User: How does a nanobody grip a site made mostly of loops, where prolines and aromatic rings lie among charged side chains? The target is a metal-binding protein from Alistipes indistinctus.

Target: MYRTETLTETLPLAELTRRFRNPEKFIAYCRECGRYGHCWACPPYEFDPSEVLAGYTVAWIAGIRIIPDEALRNRLATPEEATEAGREMLARVRAAVDPQLLAIERKHPGSRAFFAGTCFACPEGTCTRHKGIPCRHPDRVRPSLEAFGFDIGAISSELLHNELKWSRDGQLPEYFTLVSALFCAESGDTGTFTLTAQNPIP

Starting nanobody: QLQLVESGGGLVQAGGSMRLSCAASGSTIGVDMGWHRQAPGKQRELVAAIYKDKTYYDDSVKGRFTISRDNTKNTVYLQMNSLKVEDTAVYYCARWDYPKYFRLYWGQGTQVTVSS

Backbone model:
Amino acid sequence: MYRTETLTETLPLAELTRRFRNPEKFIAYCRECGRYGHCWACPPYEFDPSEVLAGYTVAWIAGIRIIPDEALRNRLATPEEATEAGREMLARVRAAVDPQLLAIERKHPGSRAFFAGTCFACPEGTCTRHKGIPCRHPDRVRPSLEAFGFDIGAISSELLHNELKWSRDGQLPEYFTLVSALFCAESGDTGTFTLTAQNPIP
Amino acid sequence: QLQLVESGGGLVQAGGSMRLSCAASGSTIGVDMGWHRQAPGKQRELVAAIYKDKTYYDDSVKGRFTISRDNTKNTVYLQMNSLKVEDTAVYYCARWDYPKYFRLYWGQGTQVTVSS
């Protein structure tokens, strides 16, 4: 179906923020997203994201390339099929990676995980936020870097040295890239952190 | 240093009732309090929660369990009626402090065992 490759980088959080954070630009994208105000992991937040970032000094960045097999690419007949296949691959990789990132967070007090996209803790469309009901999975809900105003494209290309690939003519790109992070309050053992997304789903 | 201490668990016959209490210390009892449970071999799941003036109940306990809060005692309660063997689990009090950066606090848990 697909294979994955992992790219990692560690740097001071202040450097990551200076180089790649632009909340004014990205609030406009968030306001047009159907999850805005409807997902606990998404803006608008009842807190200032800058105050959250001030609690950390080191960023560990993990990029995962998802490379579809040629057989899969050749099998997809329509743009709609390609879009659905892409969503399924992203969801499966997230299902493998997000719990591992939370496990690292639990082992390192003062750290905080940032997922590579929207919250998958609940079935699609069932988040309780818009009803004013408490989150059903408070142990697993985490924001994404882009929800905190980070430029994922620039992080991928400039920090991880991973060229972004775009879909053409409704076909799958050569690969997708997911960017997750763990922010740490002090110098930590980031050199020992690993994420593995090698378990293809049937 | 928030601490959450559960009490009130134990053994109860099916069809019976039990009331769990969760006392908070050193912190304002907040907007987001809840009860989770973990049965042997299963993942911890949210059972009931109270957020501002709204409550939530899992479908498996709706109509049988009632969550309530006494702000003067910094205490949250779970009244469990019509108990079933399937309700057997360790029950954990939780506080989710969403405005404070997704902070989650757990109690140590109290065992509830429902016998047939």

Advisor: It has to cover nonpolar surface while finding partners for the polar groups it buries. All structures and outcomes here are computed, with no experiment behind them. Numbering is sequential along each chain and follows no antibody scheme.

User: The first trial is Trp96Leu, in the binder's CDR3. How does it rank against the start?

Advisor: The start has no reliable pose, so Trp96 has no assignable partners. The two are predicted to be level. The leucine variant cannot be placed either, and the start remains the running best.

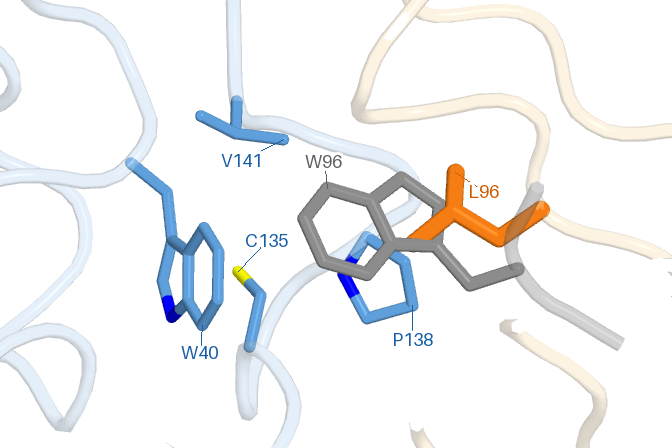
Trp96Leu is shown with the old side chain gray, the new one orange, and target Trp40, Cys135, Pro138 and Val141 blue. Only one of the repeated predictions is pictured each time, with dashes for its possible hydrogen bonds; the text counts only contacts that most of the models share.

User: Are Asp32Gln in CDR1 and Tyr101Asn in CDR3 together enhancing, neutral or detrimental?

Advisor: Neither old residue has dependable contacts. The pair is predicted to be strongly enhancing and becomes the running best. Gln32 rests on target Pro134 and Cys135, hydrogen-bonding to the latter's backbone. Asn101 meets target Val52 and makes a backbone hydrogen bond with target Arg112. Either change, or both, may anchor the pose.

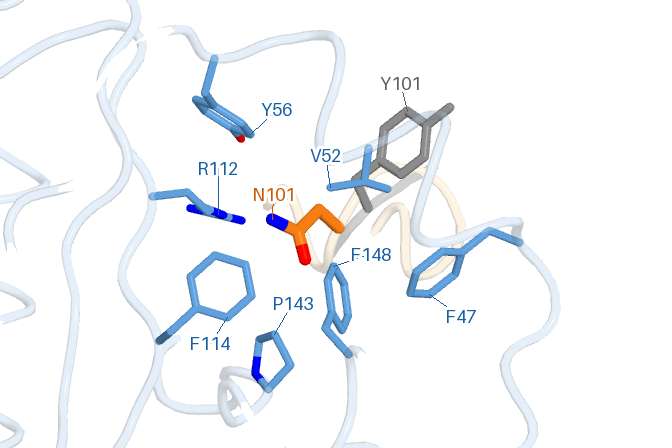
Tyr101Asn appears with target Val52, Tyr56 and Arg112.

User: Does Pro99Ser in CDR3 reduce affinity?

Advisor: Pro99 only grazes target Glu46 and Phe47. No, predicted affinity seems steady, so proline stays. Serine lies against Phe47, but binder Tyr51 loses its hydrogen bond to Glu46, perhaps cancelling the gain.

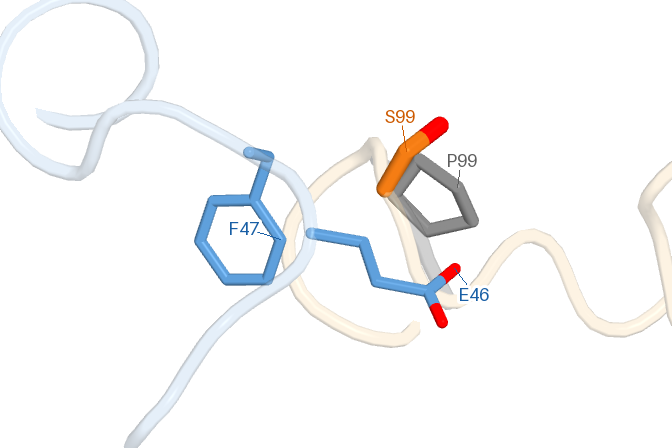
Pro99Ser is drawn beside target Glu46 and Phe47.

User: What is expected of Trp96Phe?

Advisor: Trp96 now touches target Trp40, Cys135, Pro138 and Val141 and hydrogen-bonds to the Pro138 backbone. Expected binding is comparable, and tryptophan stays. Phenylalanine keeps only Pro138 and Val141, which apparently suffices.

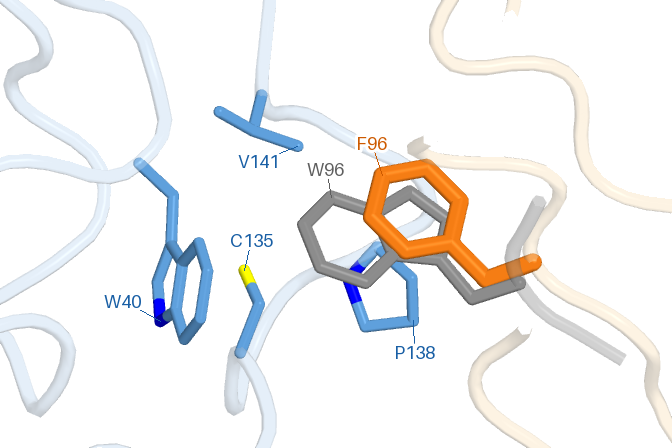
Trp96Phe appears with target Trp40, Cys135, Pro138 and Val141.

User: Suppose I claim that Tyr98Arg, in CDR3, makes a better binder. Do you agree?

Advisor: Tyr98 leans on target Trp40, Glu46 and Phe47. I agree: predicted binding improves, and the change is carried forward. Arginine keeps the Trp40 contact, hydrogen-bonds to its backbone and forms a salt bridge with Glu46. These probably outweigh the like charge of nearby target Arg129.

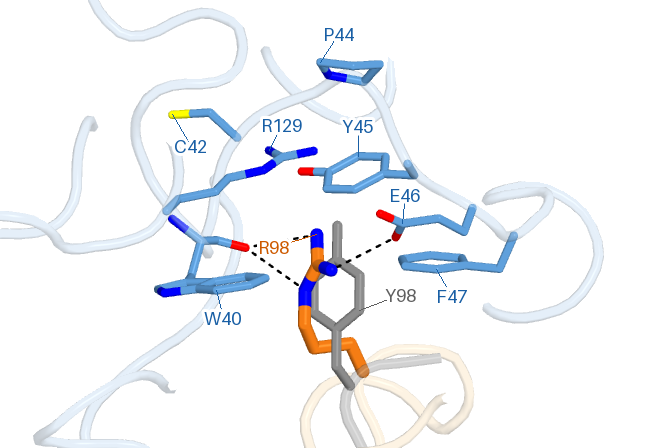
Tyr98Arg is shown among target Trp40, Glu46, Phe47 and Arg129.

User: Is Leu104Arg, also in CDR3, likely to be harmful?

Advisor: Leu104 covers target Pro138 and Asp139. Yes, it is predicted to be very harmful. Arginine keeps Asp139 but leaves Pro138 and approaches target Arg106, plausibly trading nonpolar contact for repulsion.

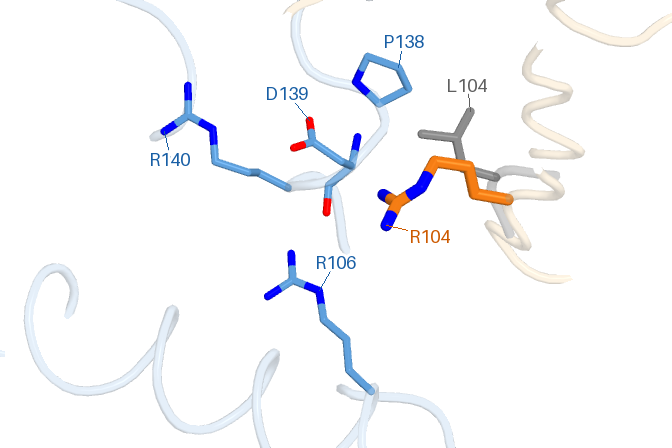
Leu104Arg appears with target Arg106, Pro138 and Asp139.

User: Where does Ala49Ile, in CDR2, rank against the running best?

Advisor: Ala49 sits against target Pro134. The variant is predicted to fall far below. No trustworthy pose remains, perhaps because a branched side chain does not fit where the methyl group does.

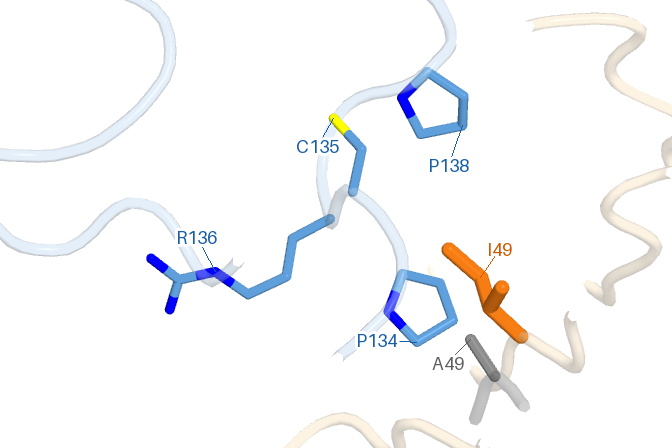
Ala49Ile is drawn with target Pro134, Cys135, Arg136 and Pro138.

User: How would you classify Tyr56Trp in the binder's CDR2?

Advisor: Binder Tyr56 contacts target Pro134 and Arg136. The computed effect is neutral, so tyrosine stays. Tryptophan holds both and adds target Ile133, suggesting that either ring covers what matters.

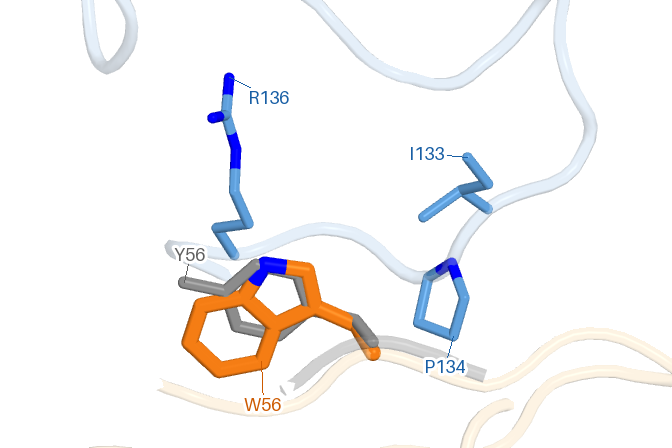
Tyr56Trp appears beside target Ile133, Pro134 and Arg136.

User: Does Pro99Phe lower affinity?

Advisor: Pro99 now rests on target Phe47. Yes, predicted affinity drops sharply. Phenylalanine reaches target Glu46 as well, but binder Arg98 loses its salt bridge there, and binder Phe102 its backbone hydrogen bond with target Arg112. The bulk may displace the loop.

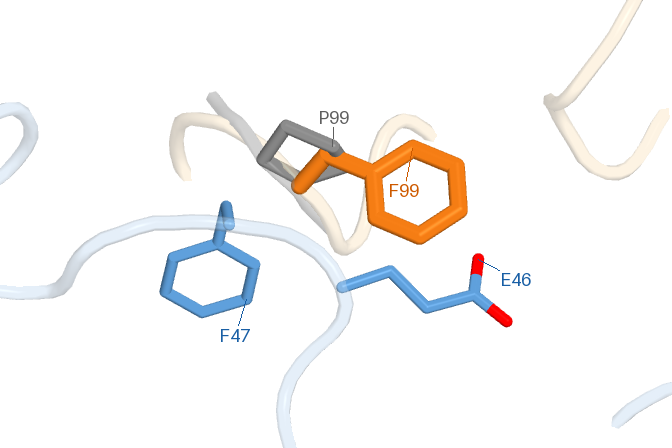
Pro99Phe is shown with target Glu46 and Phe47.

User: What should I expect from Ile50Gln in CDR2 with Arg103Glu in CDR3?

Advisor: Ile50 just brushes target Pro134, and Arg103 lies near the like charge of target Arg112. Binding is expected to be impaired. Gln50 remains marginal, while Glu103 gains a salt bridge with Arg112, so the contacts do not explain the loss.

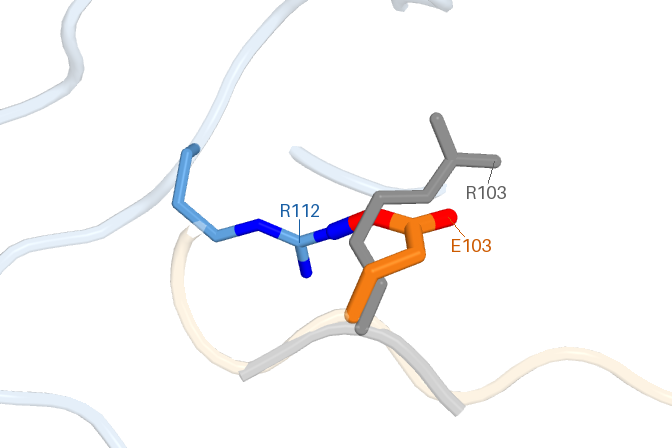
Arg103Glu is drawn beside target Arg112.

User: Would you agree that Pro99Ser, made on the present running best, gives a better binder?

Advisor: Pro99 still lies against target Phe47. Agreed, it is predicted to bind better, and serine is kept. It touches the same ring, so the contacts offer no clear reason. The change is neutral beside binder Tyr98, which suggests that its benefit depends on Arg98.

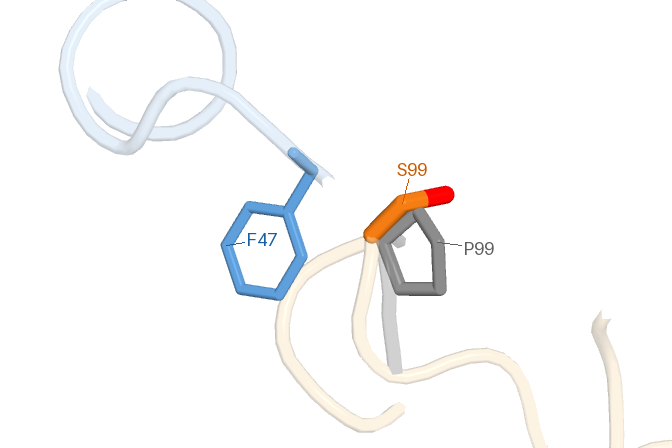
Pro99Ser appears with target Phe47.

User: Is Tyr51Asp in CDR2, together with Ser99Ile, likely to hurt?

Advisor: Tyr51 spans target Trp40 and Pro134, and Ser99 meets target Phe47. Yes, the predicted harm is large. Asp51 keeps only Pro134, Ile99 shifts to target Glu46, and binder Trp96 and Arg98 lose their hydrogen bonds to the target backbone. The missing ring or the added bulk could be responsible.

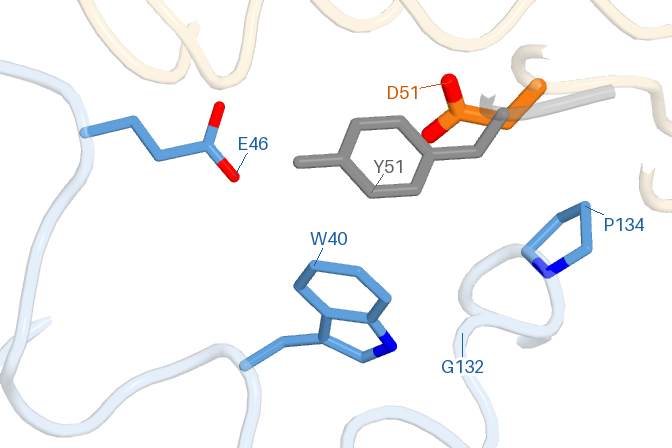
Tyr51Asp is shown with target Trp40, Glu46 and Pro134.

User: How should Ala49Trp be ranked?

Advisor: Ala49 touches only target Pro134. The prediction puts the variant far below the running best. Tryptophan adds target Pro138 and a hydrogen bond to the target Cys135 backbone, but binder Gln32 loses its packing against Cys135 and binder Tyr56 leaves Pro134. It seems to crowd out its neighbours.

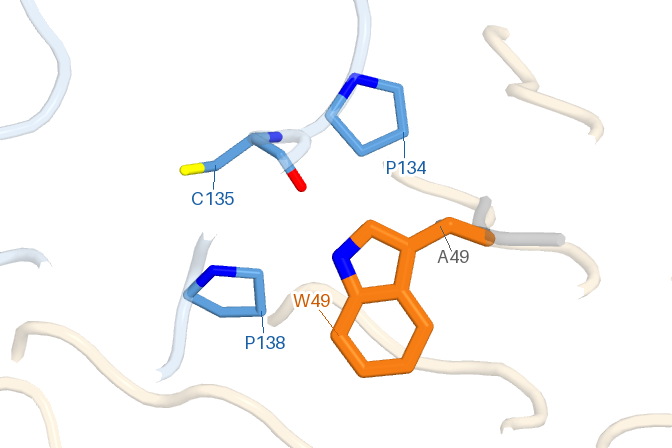
Ala49Trp appears with target Pro134, Cys135 and Pro138.

User: Is Thr55Leu, in CDR2, enhancing, neutral or detrimental?

Advisor: Thr55 skims target Ile133 and Pro134. The change is predicted to be neutral, and threonine stays. Leucine makes equally faint contact, probably because this position lies at the rim.

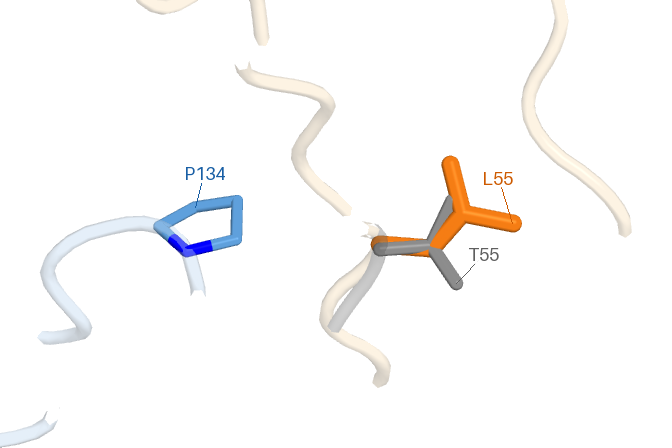
Thr55Leu is drawn with target Pro134.

User: Does Gln32Leu cost affinity?

Advisor: Gln32 contacts target Pro134 and Cys135 and hydrogen-bonds to the Cys135 backbone. Yes, modelled affinity falls steeply. The binder can no longer be placed reliably. A leucine side chain cannot form that bond, a likely cause.

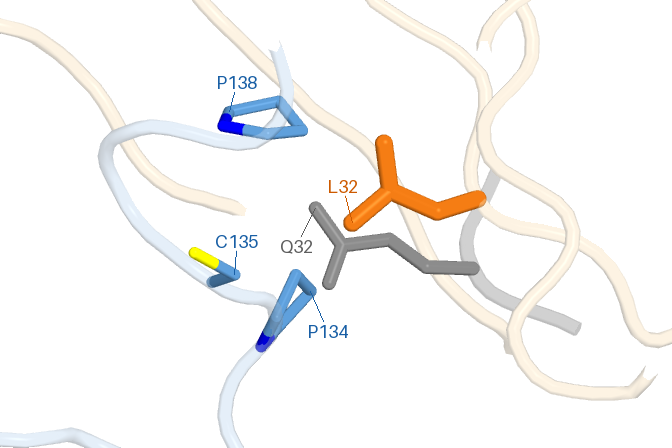
Gln32Leu appears with target Pro134, Cys135 and Pro138.

User: What is the outlook for Phe102Tyr with Arg103Asn, both in CDR3?

Advisor: Phe102 nestles against target Ala41, Val141 and Pro143, with a backbone hydrogen bond to target Arg112, which binder Arg103 also touches. Binding is expected to weaken. Asn103 hydrogen-bonds to Arg112, but Tyr102 loses Ala41 and the backbone bond. The hydroxyl may suit this nonpolar patch poorly, though neither change is tested alone.

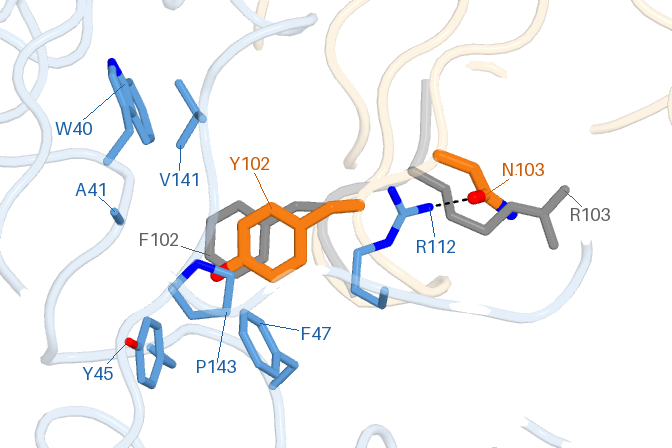
Phe102Tyr and Arg103Asn are shown with target Ala41, Arg112, Val141 and Pro143.

User: Take the claim that Trp96Ile with Asn101Thr beats the running best. Agree or disagree?

Advisor: Trp96 spans target Trp40, Cys135, Pro138 and Val141. Asn101 touches target Val52, Tyr56 and Arg112, hydrogen-bonding to the last two. I disagree: predicted binding is far worse. Ile96 retains only Pro138, while Thr101 gains target Phe114 and Pro143 but gives up target Tyr56. Either loss could matter.

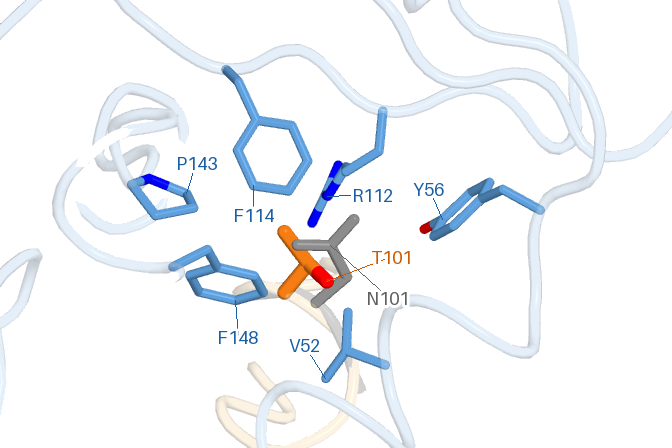
Asn101Thr appears among target Val52, Tyr56, Arg112, Phe114 and Pro143.

User: Is Gln32Ala with Tyr51Phe likely to be harmful?

Advisor: Gln32 holds target Pro134 and Cys135, and Tyr51 lies across target Trp40 and Pro134. Yes, severe harm is predicted. Phe51 keeps both partners, whereas Ala32 loses the Cys135 hydrogen bond and hardly reaches Pro134. That fits the Gln32Leu result, although a cost from Phe51 cannot be excluded.

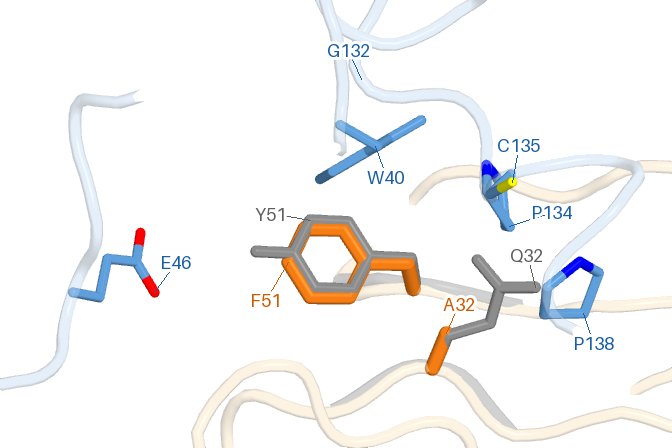
Gln32Ala and Tyr51Phe are drawn with target Trp40, Pro134 and Cys135.

User: Which design is best overall?

Advisor: The one carrying Asp32Gln, Tyr98Arg, Pro99Ser and Tyr101Asn. It has a confidently modelled interface and is predicted to bind far better than the start.

Its sequence: QLQLVESGGGLVQAGGSMRLSCAASGSTIGVQMGWHRQAPGKQRELVAAIYKDKTYYDDSVKGRFTISRDNTKNTVYLQMNSLKVEDTAVYYCARWDRSKNFRLYWGQGTQVTVSS

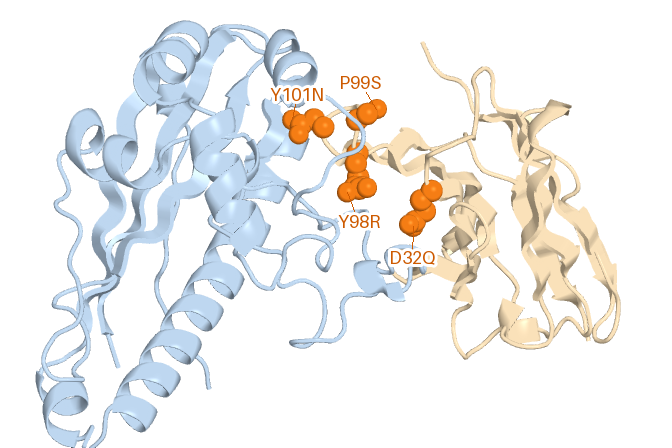
The whole complex shows the target in pale blue, the binder in pale orange and the side chains that differ from the start as orange spheres.

User: What does this target want from a binder?

Advisor: Around target Pro134 and Cys135, the predictions favor a binder with glutamine at 32 to hydrogen-bond to the backbone, a small alanine at 49, and aromatic rings at 51 and 56.

In CDR3, they favor an aromatic at 96 and leucine at 104 over target Pro138, arginine at 98 against target Trp40, and serine beside it on target Phe47. In the final model, binder Lys52 takes over from Arg98 in pairing with target Glu46. Binder Asn101 and Phe102 hold the region around target Arg112, though their support comes only from paired changes.

The predictions argue against bulk at binder positions 49 and 99, a nonpolar side chain at 32, and arginine at 104. An added contact is not enough in itself, especially when neighbouring residues lose theirs.